Client: My target is an endolysin, an enzyme that breaks down bacterial cell walls. The sequence, possibly just one domain, is: METSNNGINLIKSFESLSLKAYPDPKTGGKPYTIGWGTTVYPSGMPVKATDVCTAVQAESYLKHDLARFEDDVMKAVRVPLSQYQFDALVSFFYNLGYSKVKDSTMLKMLNAGNYSGAADQLLRWVSPGSAVEKGLRRRREAERKLFLSC

My starting design is a 79-residue minibinder: EEDEEEYEYGNYRLTTRELRQLFKRMLRRRARDSGDDSGSSDEYAEEAFEKIPPDQYPHFLNFLIREEVRFYDEEDEEE

Predicted complex (target, then binder):
Amino acid sequence: METSNNGINLIKSFESLSLKAYPDPKTGGKPYTIGWGTTVYPSGMPVKATDVCTAVQAESYLKHDLARFEDDVMKAVRVPLSQYQFDALVSFFYNLGYSKVKDSTMLKMLNAGNYSGAADQLLRWVSPGSAVEKGLRRRREAERKLFLSC
Amino acid sequence: EEDEEEYEYGNYRLTTRELRQLFKRMLRRRARDSGDDSGSSDEYAEEAFEKIPPDQYPHFLNFLIREEVRFYDEEDEEE
Repeated sequence: METSNNGINLIKSFESLSLKAYPDPKTGGKPYTIGWGTTVYPSGMPVKATDVCTAVQAESYLKHDLARFEDDVMKAVRVPLSQYQFDALVSFFYNLGYSKVKDSTMLKMLNAGNYSGAADQLLRWVSPGSAVEKGLRRRREAERKLFLSC
Repeated sequence: EEDEEEYEYGNYRLTTRELRQLFKRMLRRRARDSGDDSGSSDEYAEEAFEKIPPDQYPHFLNFLIREEVRFYDEEDEEE
């Protein structure tokens, strides 16, 4: 199963685009990031400090980057998913990472067949009290809305 | 004042002060996880933040948000 344009557009609406590579703020250097969050190109080569790309390339890199998150969703979820539900979960896994989500109540509810409860659990992942809580809530609400789109 | 200036990109709105706080949280989190205390002091975190060009703040914010949610503990579900 692959992420549709609904999922791609959701992810892009909450990410920033850079056509120039920029350093990791933790290290001041590697790994460098370009596009919508790409650190390794589809070729397997790492992003370099002086790299540039086009918006078309950045989206192509994003689609390639999503493959492991798509795989993570397919391995973690043991119940049927619609394309809408798949897209929403890929966005969620992309933002949080599988290691954080793997033991979540969201996945437990989903794998028990409780789709609506799982959708509501997305709203708990908003970093309460942080400066970004409101923005994360908007992102989780958008993911929940997409998940519930039949 | 510069610290009260708000920045907006995508669906996020933060002041420079708030961005600095997120960056410092990220550095402390990483020091704790690695057992390395090189990024644990406020002085180090402030110096590192001051080296970030402001025109890179939108890209760093997206990165910092991902770091924040990856290390955020979910609220207690058994209340």

Where does it sit?

Consultant: The binder's third helix lies across the target, reaching Glu15, Ser16, the loop from Tyr22 to Lys26, and the stretch around Leu96. Residues near the binder's N-terminus meet target Phe14 and Val132, while its acidic tail runs past target Lys100, Thr105 and Arg124. All structures here are computed, and every effect on binding is inferred from a prediction model's rating of the interface, with nothing measured.

Client: What does P58D do to the binder? Pro58 only grazes target Ser16.

Consultant: The score is essentially unchanged, so the starting design remains the running best. Asp58 grazes the same serine, suggesting that this position contributes little.

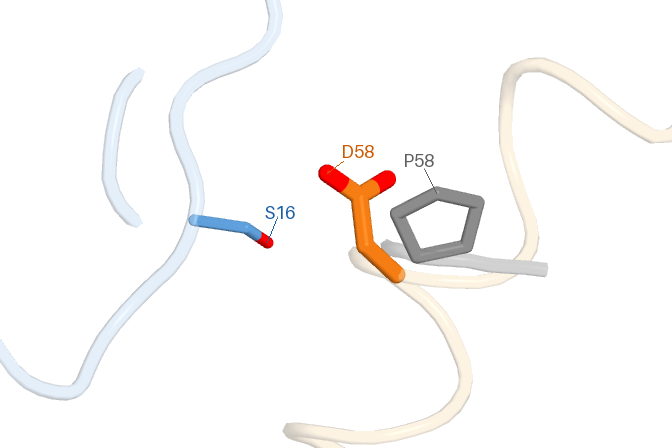
P58D is shown near target Ser16, with the old side chain gray, the new one orange and target residues blue. Each close-up shows one of several predicted models, with close polar atoms joined by dashes; the text counts only contacts that most of the models share.

Client: What about F63Q with E77L? Phe63 rests against target Asp24, Pro25 and Lys26, and Glu77 hydrogen-bonds to target Thr105.

Consultant: This variant performs about equally in silico and is not kept. Gln63 retains only Pro25, and Leu77 has no lasting contact. Binder Leu27 now meets target Lys26, which may offset some of the loss.

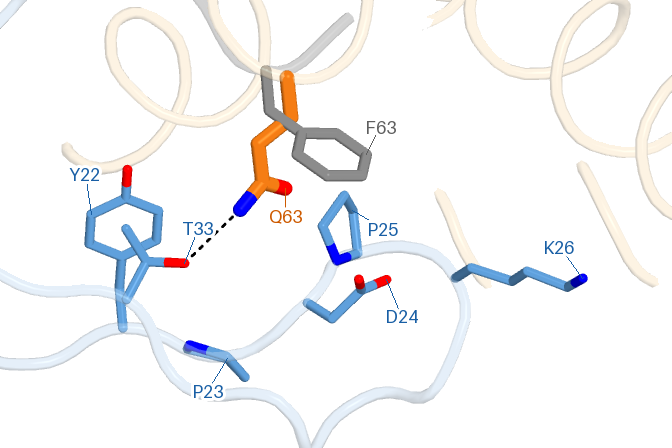
F63Q is shown with target Asp24, Pro25 and Lys26.

Client: Take L14K, F23V, L27V and E74H. Leu14 sits against target Ala131 and Val132, Phe23 and Leu27 brush target Pro25 and Lys26 respectively, and Glu74 lies on target Trp125.

Consultant: Together they are predicted to weaken binding, so they are dropped. The model cannot place this binder reliably, leaving no new contacts to read. Lysine brings charge to a nonpolar patch, and the smaller valines could loosen the first helix's packing, but no single cause is isolated.

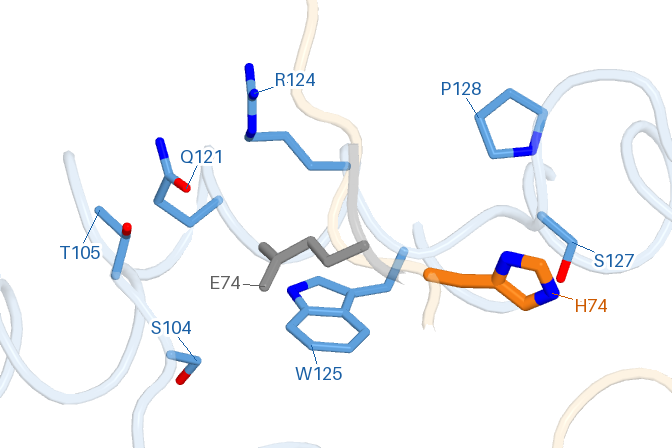
E74H is shown with target residues including Arg124, Trp125 and Ser127.

Client: And N11L, F71H and D76P? Asn11 touches target Phe14 and hydrogen-bonds to target Ser13 and Arg138. Phe71 skims target Lys100, and Asp76's backbone bonds to target Arg124.

Consultant: That combination is superior by the score and becomes the running best. Leu11 keeps Phe14 without the hydrogen bonds, and His71 has no stable partner. Pro76 preserves the backbone bond while nestling against target Arg124 and Trp125. Binder Tyr12 also gains target Phe14 and a hydrogen bond to Arg139. Better nonpolar packing and a stiffer tail are plausible reasons, though the credit belongs to the set.

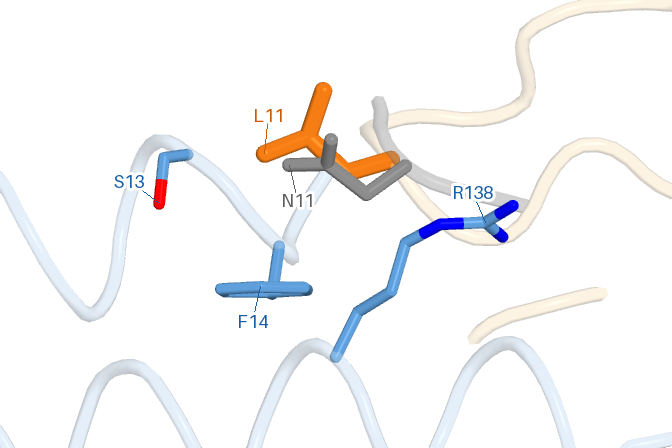
N11L is shown with target Ser13, Phe14 and Arg138.

Client: How do P58V, F63P, V69A and E75N fare? Pro58's backbone now bonds to target Ser16, and Phe63 covers target Asp24 to Lys26. Val69 contacts target Leu96 and Leu136, and Glu75 meets target Ser104 and Trp125.

Consultant: The variant underperforms in silico, with no dependable binding mode, and is set aside. Glutamine was tolerated at 63, but proline lacks the backbone NH that a helix needs and may distort it. Alanine at 69 would also fill less of the space beside the two leucines.

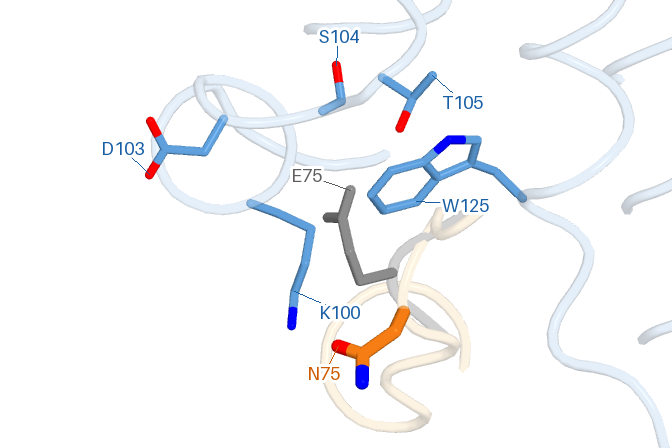
E75N is shown with target residues including Ser104, Thr105 and Trp125.

Client: Consider Y9N and E79Q. Neither old residue holds a consistent contact in the running best.

Consultant: Predicted binding stays about level, and neither is carried forward. Asn9 reaches target Ser16, while Gln79 remains free. Small gains and losses elsewhere seem to cancel.

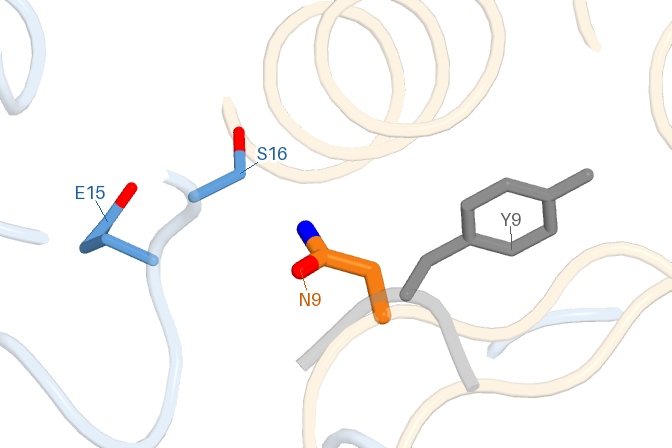
Y9N is shown with target Glu15 and Ser16.

Client: What happens with E74T alone? Glu74 lightly touches target Lys100 and Trp125.

Consultant: The score hardly moves, so glutamate stays. Thr74 makes no persistent contact, which suggests those glancing touches matter little.

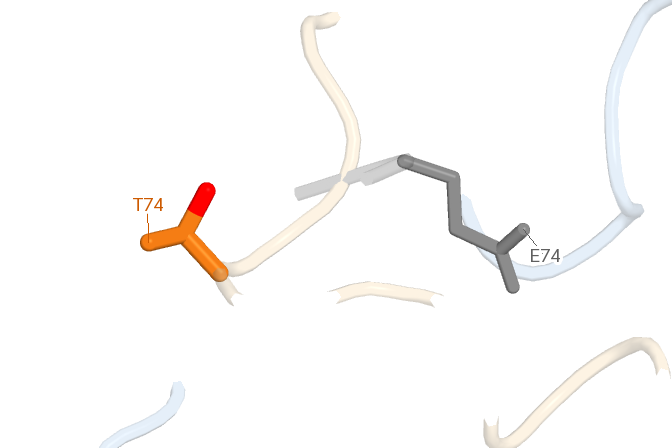
E74T is shown with the old binder overlaid on the new pose and no target residue near enough to draw.

Client: Suppose I combine H59V, R66W and E74M. His59 hydrogen-bonds to target Ser16 and lies against Ser18 and Tyr22. Arg66 forms a salt bridge with target Glu15, and Glu74 has only those light contacts.

Consultant: This design is predicted to bind more weakly and is discarded. Its placement is uncertain, but valine cannot make the histidine's side-chain hydrogen bond, and tryptophan cannot supply the arginine's charge. Since position 74 tolerated threonine, the other two mutations are likelier culprits.

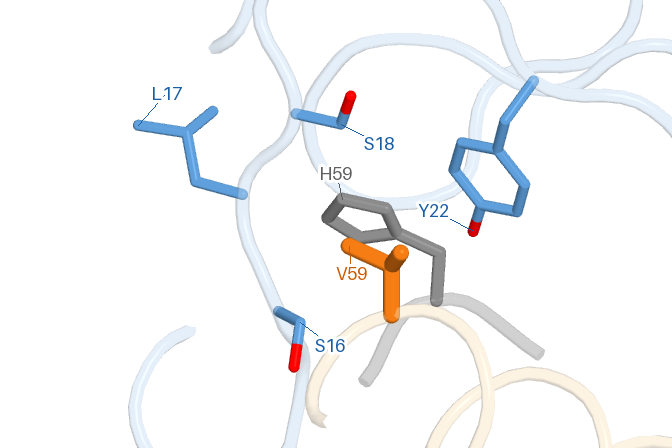
H59V is shown with target Ser16, Leu17, Ser18 and Tyr22.

Client: How about R25K, A48M, H59Q and F63W? Binder Arg25 and Ala48 have no regular target partners. His59 still bonds to target Ser16, and Phe63 lies along target Asp24 to Lys26.

Consultant: The variant outperforms the running best in silico and replaces it. Gln59 contacts target Ser16, Ser18 and Tyr22 and hydrogen-bonds to the backbone of Leu17. Trp63 keeps the loop contacts and adds a hydrogen bond to target Asp24, which phenylalanine, lacking a ring NH, cannot offer. Met48 brushes that loop, binder Tyr44 bonds to target Lys26's backbone, and binder Lys25 stays free. A fuller grip on the loop probably helps, although no mutation is isolated.

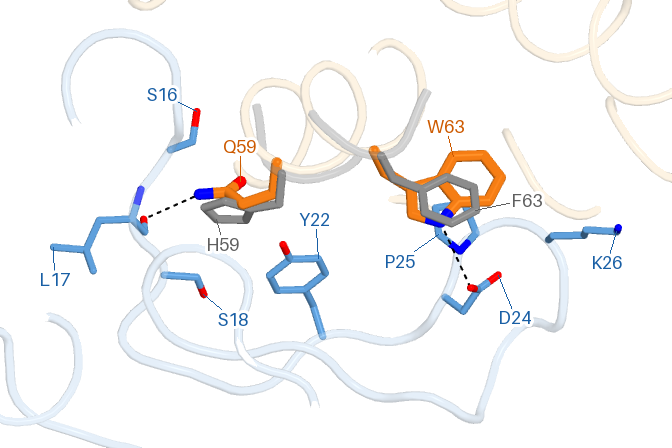
H59Q and F63W are shown with target residues including Leu17, Tyr22, Asp24 and Pro25.

Client: What of L11E, Q56V, E68L and E79W? Leu11 contacts target Phe14 and Arg138, and Gln56 skims target Tyr22 and Pro23. Glu68 hydrogen-bonds to target Ser127, while Glu79 pairs with target Arg137 but lies near Glu133, a like charge.

Consultant: They score about the same, and the running best stands. Glu11 keeps Phe14 and forms a salt bridge with Arg138, so that position need not be hydrophobic. Val56 settles on Tyr22, Trp79 meets target Arg124, and Leu68 loses Ser127. These exchanges may balance out.

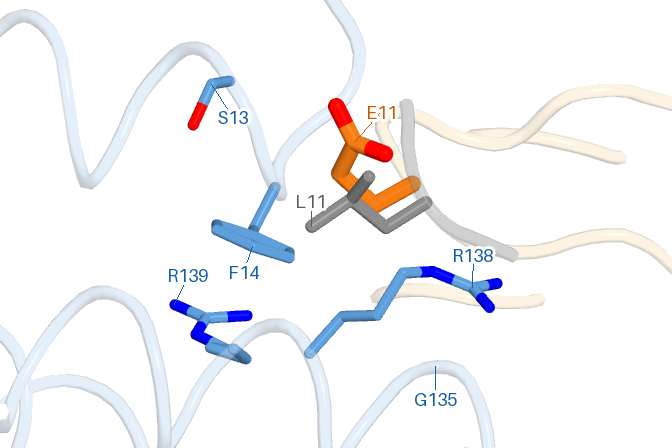
L11E is shown with target residues including Phe14 and Arg138.

Client: And E77Q with E79Q? Glu77 just reaches target Arg124, and Glu79 sits by target Arg137 and Glu133.

Consultant: No real change in binding is predicted, so neither is adopted. Gln77 still brushes Arg124, and Gln79 rests on target Pro128. The tail's tip apparently does not need these charges.

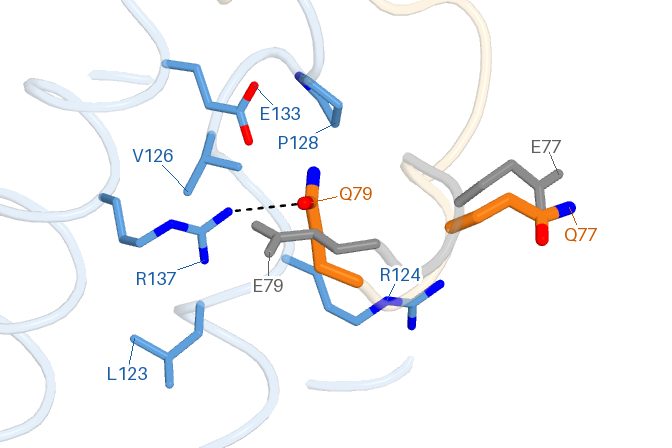
E77Q and E79Q are shown with target residues including Arg124, Pro128, Glu133 and Arg137.

Client: Take L27G, E68Q and E79Q. Binder Leu27 leans on target Lys26, Glu68 bonds to target Ser127, and Glu79 pairs with target Arg137.

Consultant: This set is inferior by the score and is not retained. Gly27 loses its contact, Gln68 only grazes Ser127, and Gln79 skims target Arg124. Earlier variants tolerated both E79Q and losing the bond at 68, so suspicion falls on glycine, which removes packing and tends to destabilize helices.

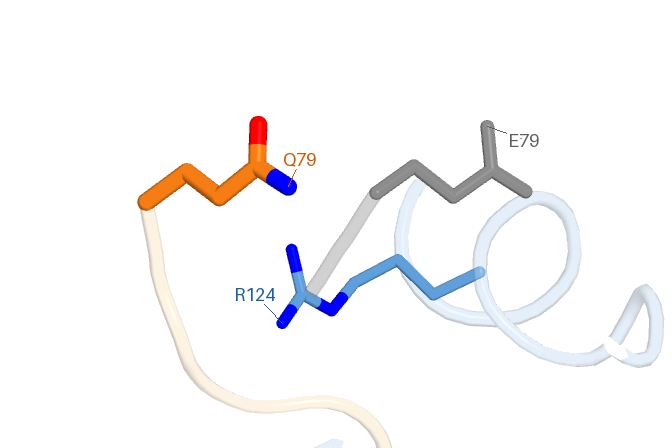
E79Q is shown near target Arg124, with the old binder overlaid on the new pose.

Client: What do Y9N, L22W, H71Q and E75M do? Tyr9 now touches target Ser16, while Leu22 and His71 brush target Val132 and Lys100 respectively. Glu75 contacts target Ser104 and Trp125, hydrogen-bonds to Thr105 and forms a salt bridge with Arg124.

Consultant: They are predicted to weaken binding greatly, and the running best is unchanged. No trustworthy pose emerges. Methionine cannot reproduce Glu75's polar network, and tryptophan may crowd position 22. Y9N was tolerated earlier, making it a less likely cause.

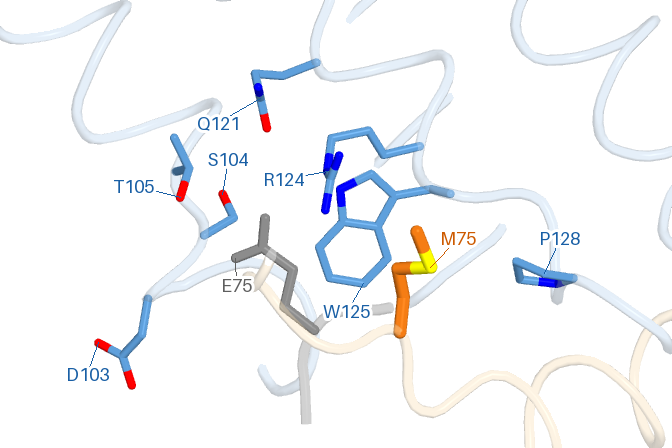
E75M is shown with target residues including Ser104, Thr105, Arg124 and Trp125.

Client: What about F60L by itself? Phe60 sits against target Pro25.

Consultant: It underperforms in silico, so phenylalanine stays. Leu60 still touches Pro25, but nearby binder Trp63 loses its contact and hydrogen bond with target Asp24. The aromatic ring may both suit the proline's surface and help position the tryptophan.

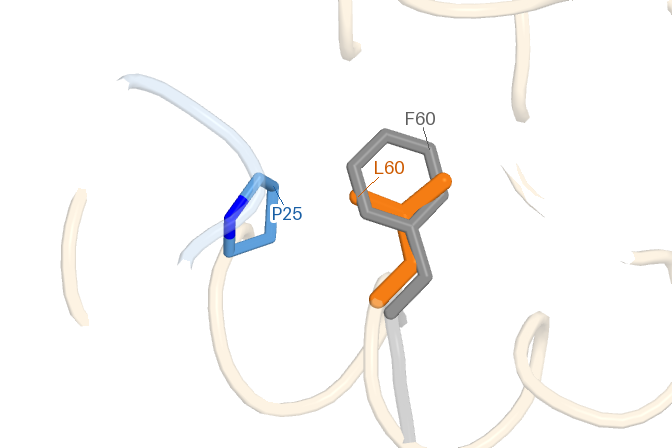
F60L is shown with target Pro25.

Client: Consider S34E and Y72G. Ser34 has no lasting target contact. Tyr72 lies against target Trp125 and Ser127, hydrogen-bonds to Ser127's backbone, and bonds through its own backbone to target Lys100.

Consultant: The pair is predicted to bind more tightly and becomes the running best. Glu34 has no steady partner. Gly72 gives up the ring's contacts but keeps the bond to Lys100, and binder His71 adds another backbone bond to that lysine. Glycine's flexibility might let the tail settle better, though S34E could also contribute.

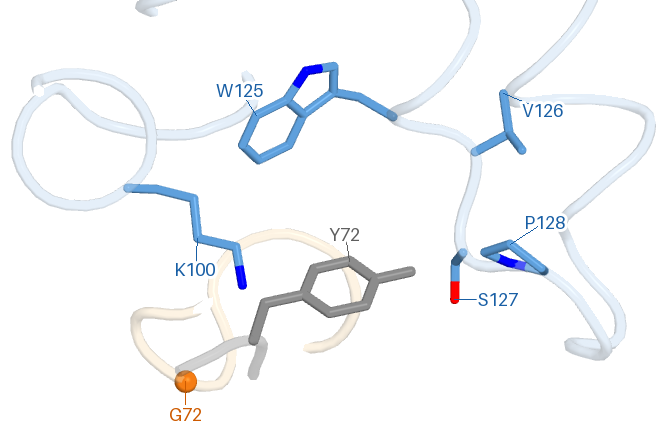
Y72G is shown with target residues including Lys100, Trp125 and Ser127.

Client: And M26I? Binder Met26 has no consistent target contact in the running best.

Consultant: It is superior by the score and is kept. Ile26 has no steady contact either, but binder Glu34 now forms a salt bridge with target Lys26. Altered packing of the first helix could be responsible, but the residue's own contacts do not explain the gain.

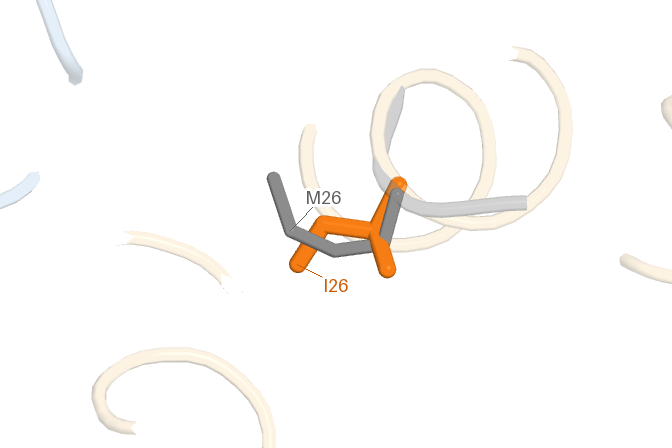
M26I is shown with no target residue near enough to draw.

Client: Which design comes out best overall?

Consultant: The one carrying N11L, R25K, M26I, S34E, A48M, H59Q, F63W, F71H, Y72G and D76P. It is far superior to the start by the score, with a confidently predicted interface. Its sequence is: EEDEEEYEYGLYRLTTRELRQLFKKILRRRARDEGDDSGSSDEYAEEMFEKIPPDQYPQFLNWLIREEVRHGDEEPEEE

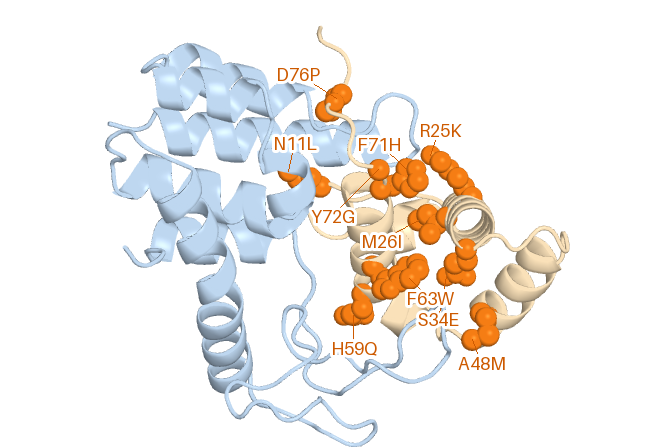
The whole final complex shows the target in pale blue, the binder in pale orange and side chains that differ from the start as orange spheres.

Client: So what does this target want from a binder?

Consultant: The predictions favor an intact third helix with mixed chemistry. At the target's Asp24 to Lys26 loop, they favor aromatic Phe60 and Trp63 on the binder, supported by Leu27 and an acidic Glu34. Along the target's Glu15 to Ser18 stretch, they favor a hydrogen-bonding Gln59 and a positive Arg66.

Nonpolar binder residues cover other patches: Leu11 and Tyr12 at target Phe14, Leu14 at target Val132, and Val69 at target Leu96 and Leu136. In the tail, the favored arrangement is a flexible Gly72 whose backbone meets target Lys100, an acidic Glu75 engaging target Thr105 and Arg124, and Pro76 beside target Trp125. Binder positions 74, 77 and 79 look more forgiving.

The clearest thing to avoid is leucine at 60, which was changed alone. Evidence from combined mutations also argues against proline at 63, glycine at 27, charge at 14, tryptophan at 22, shrinking Val69, and nonpolar replacements at 59, 66 or 75.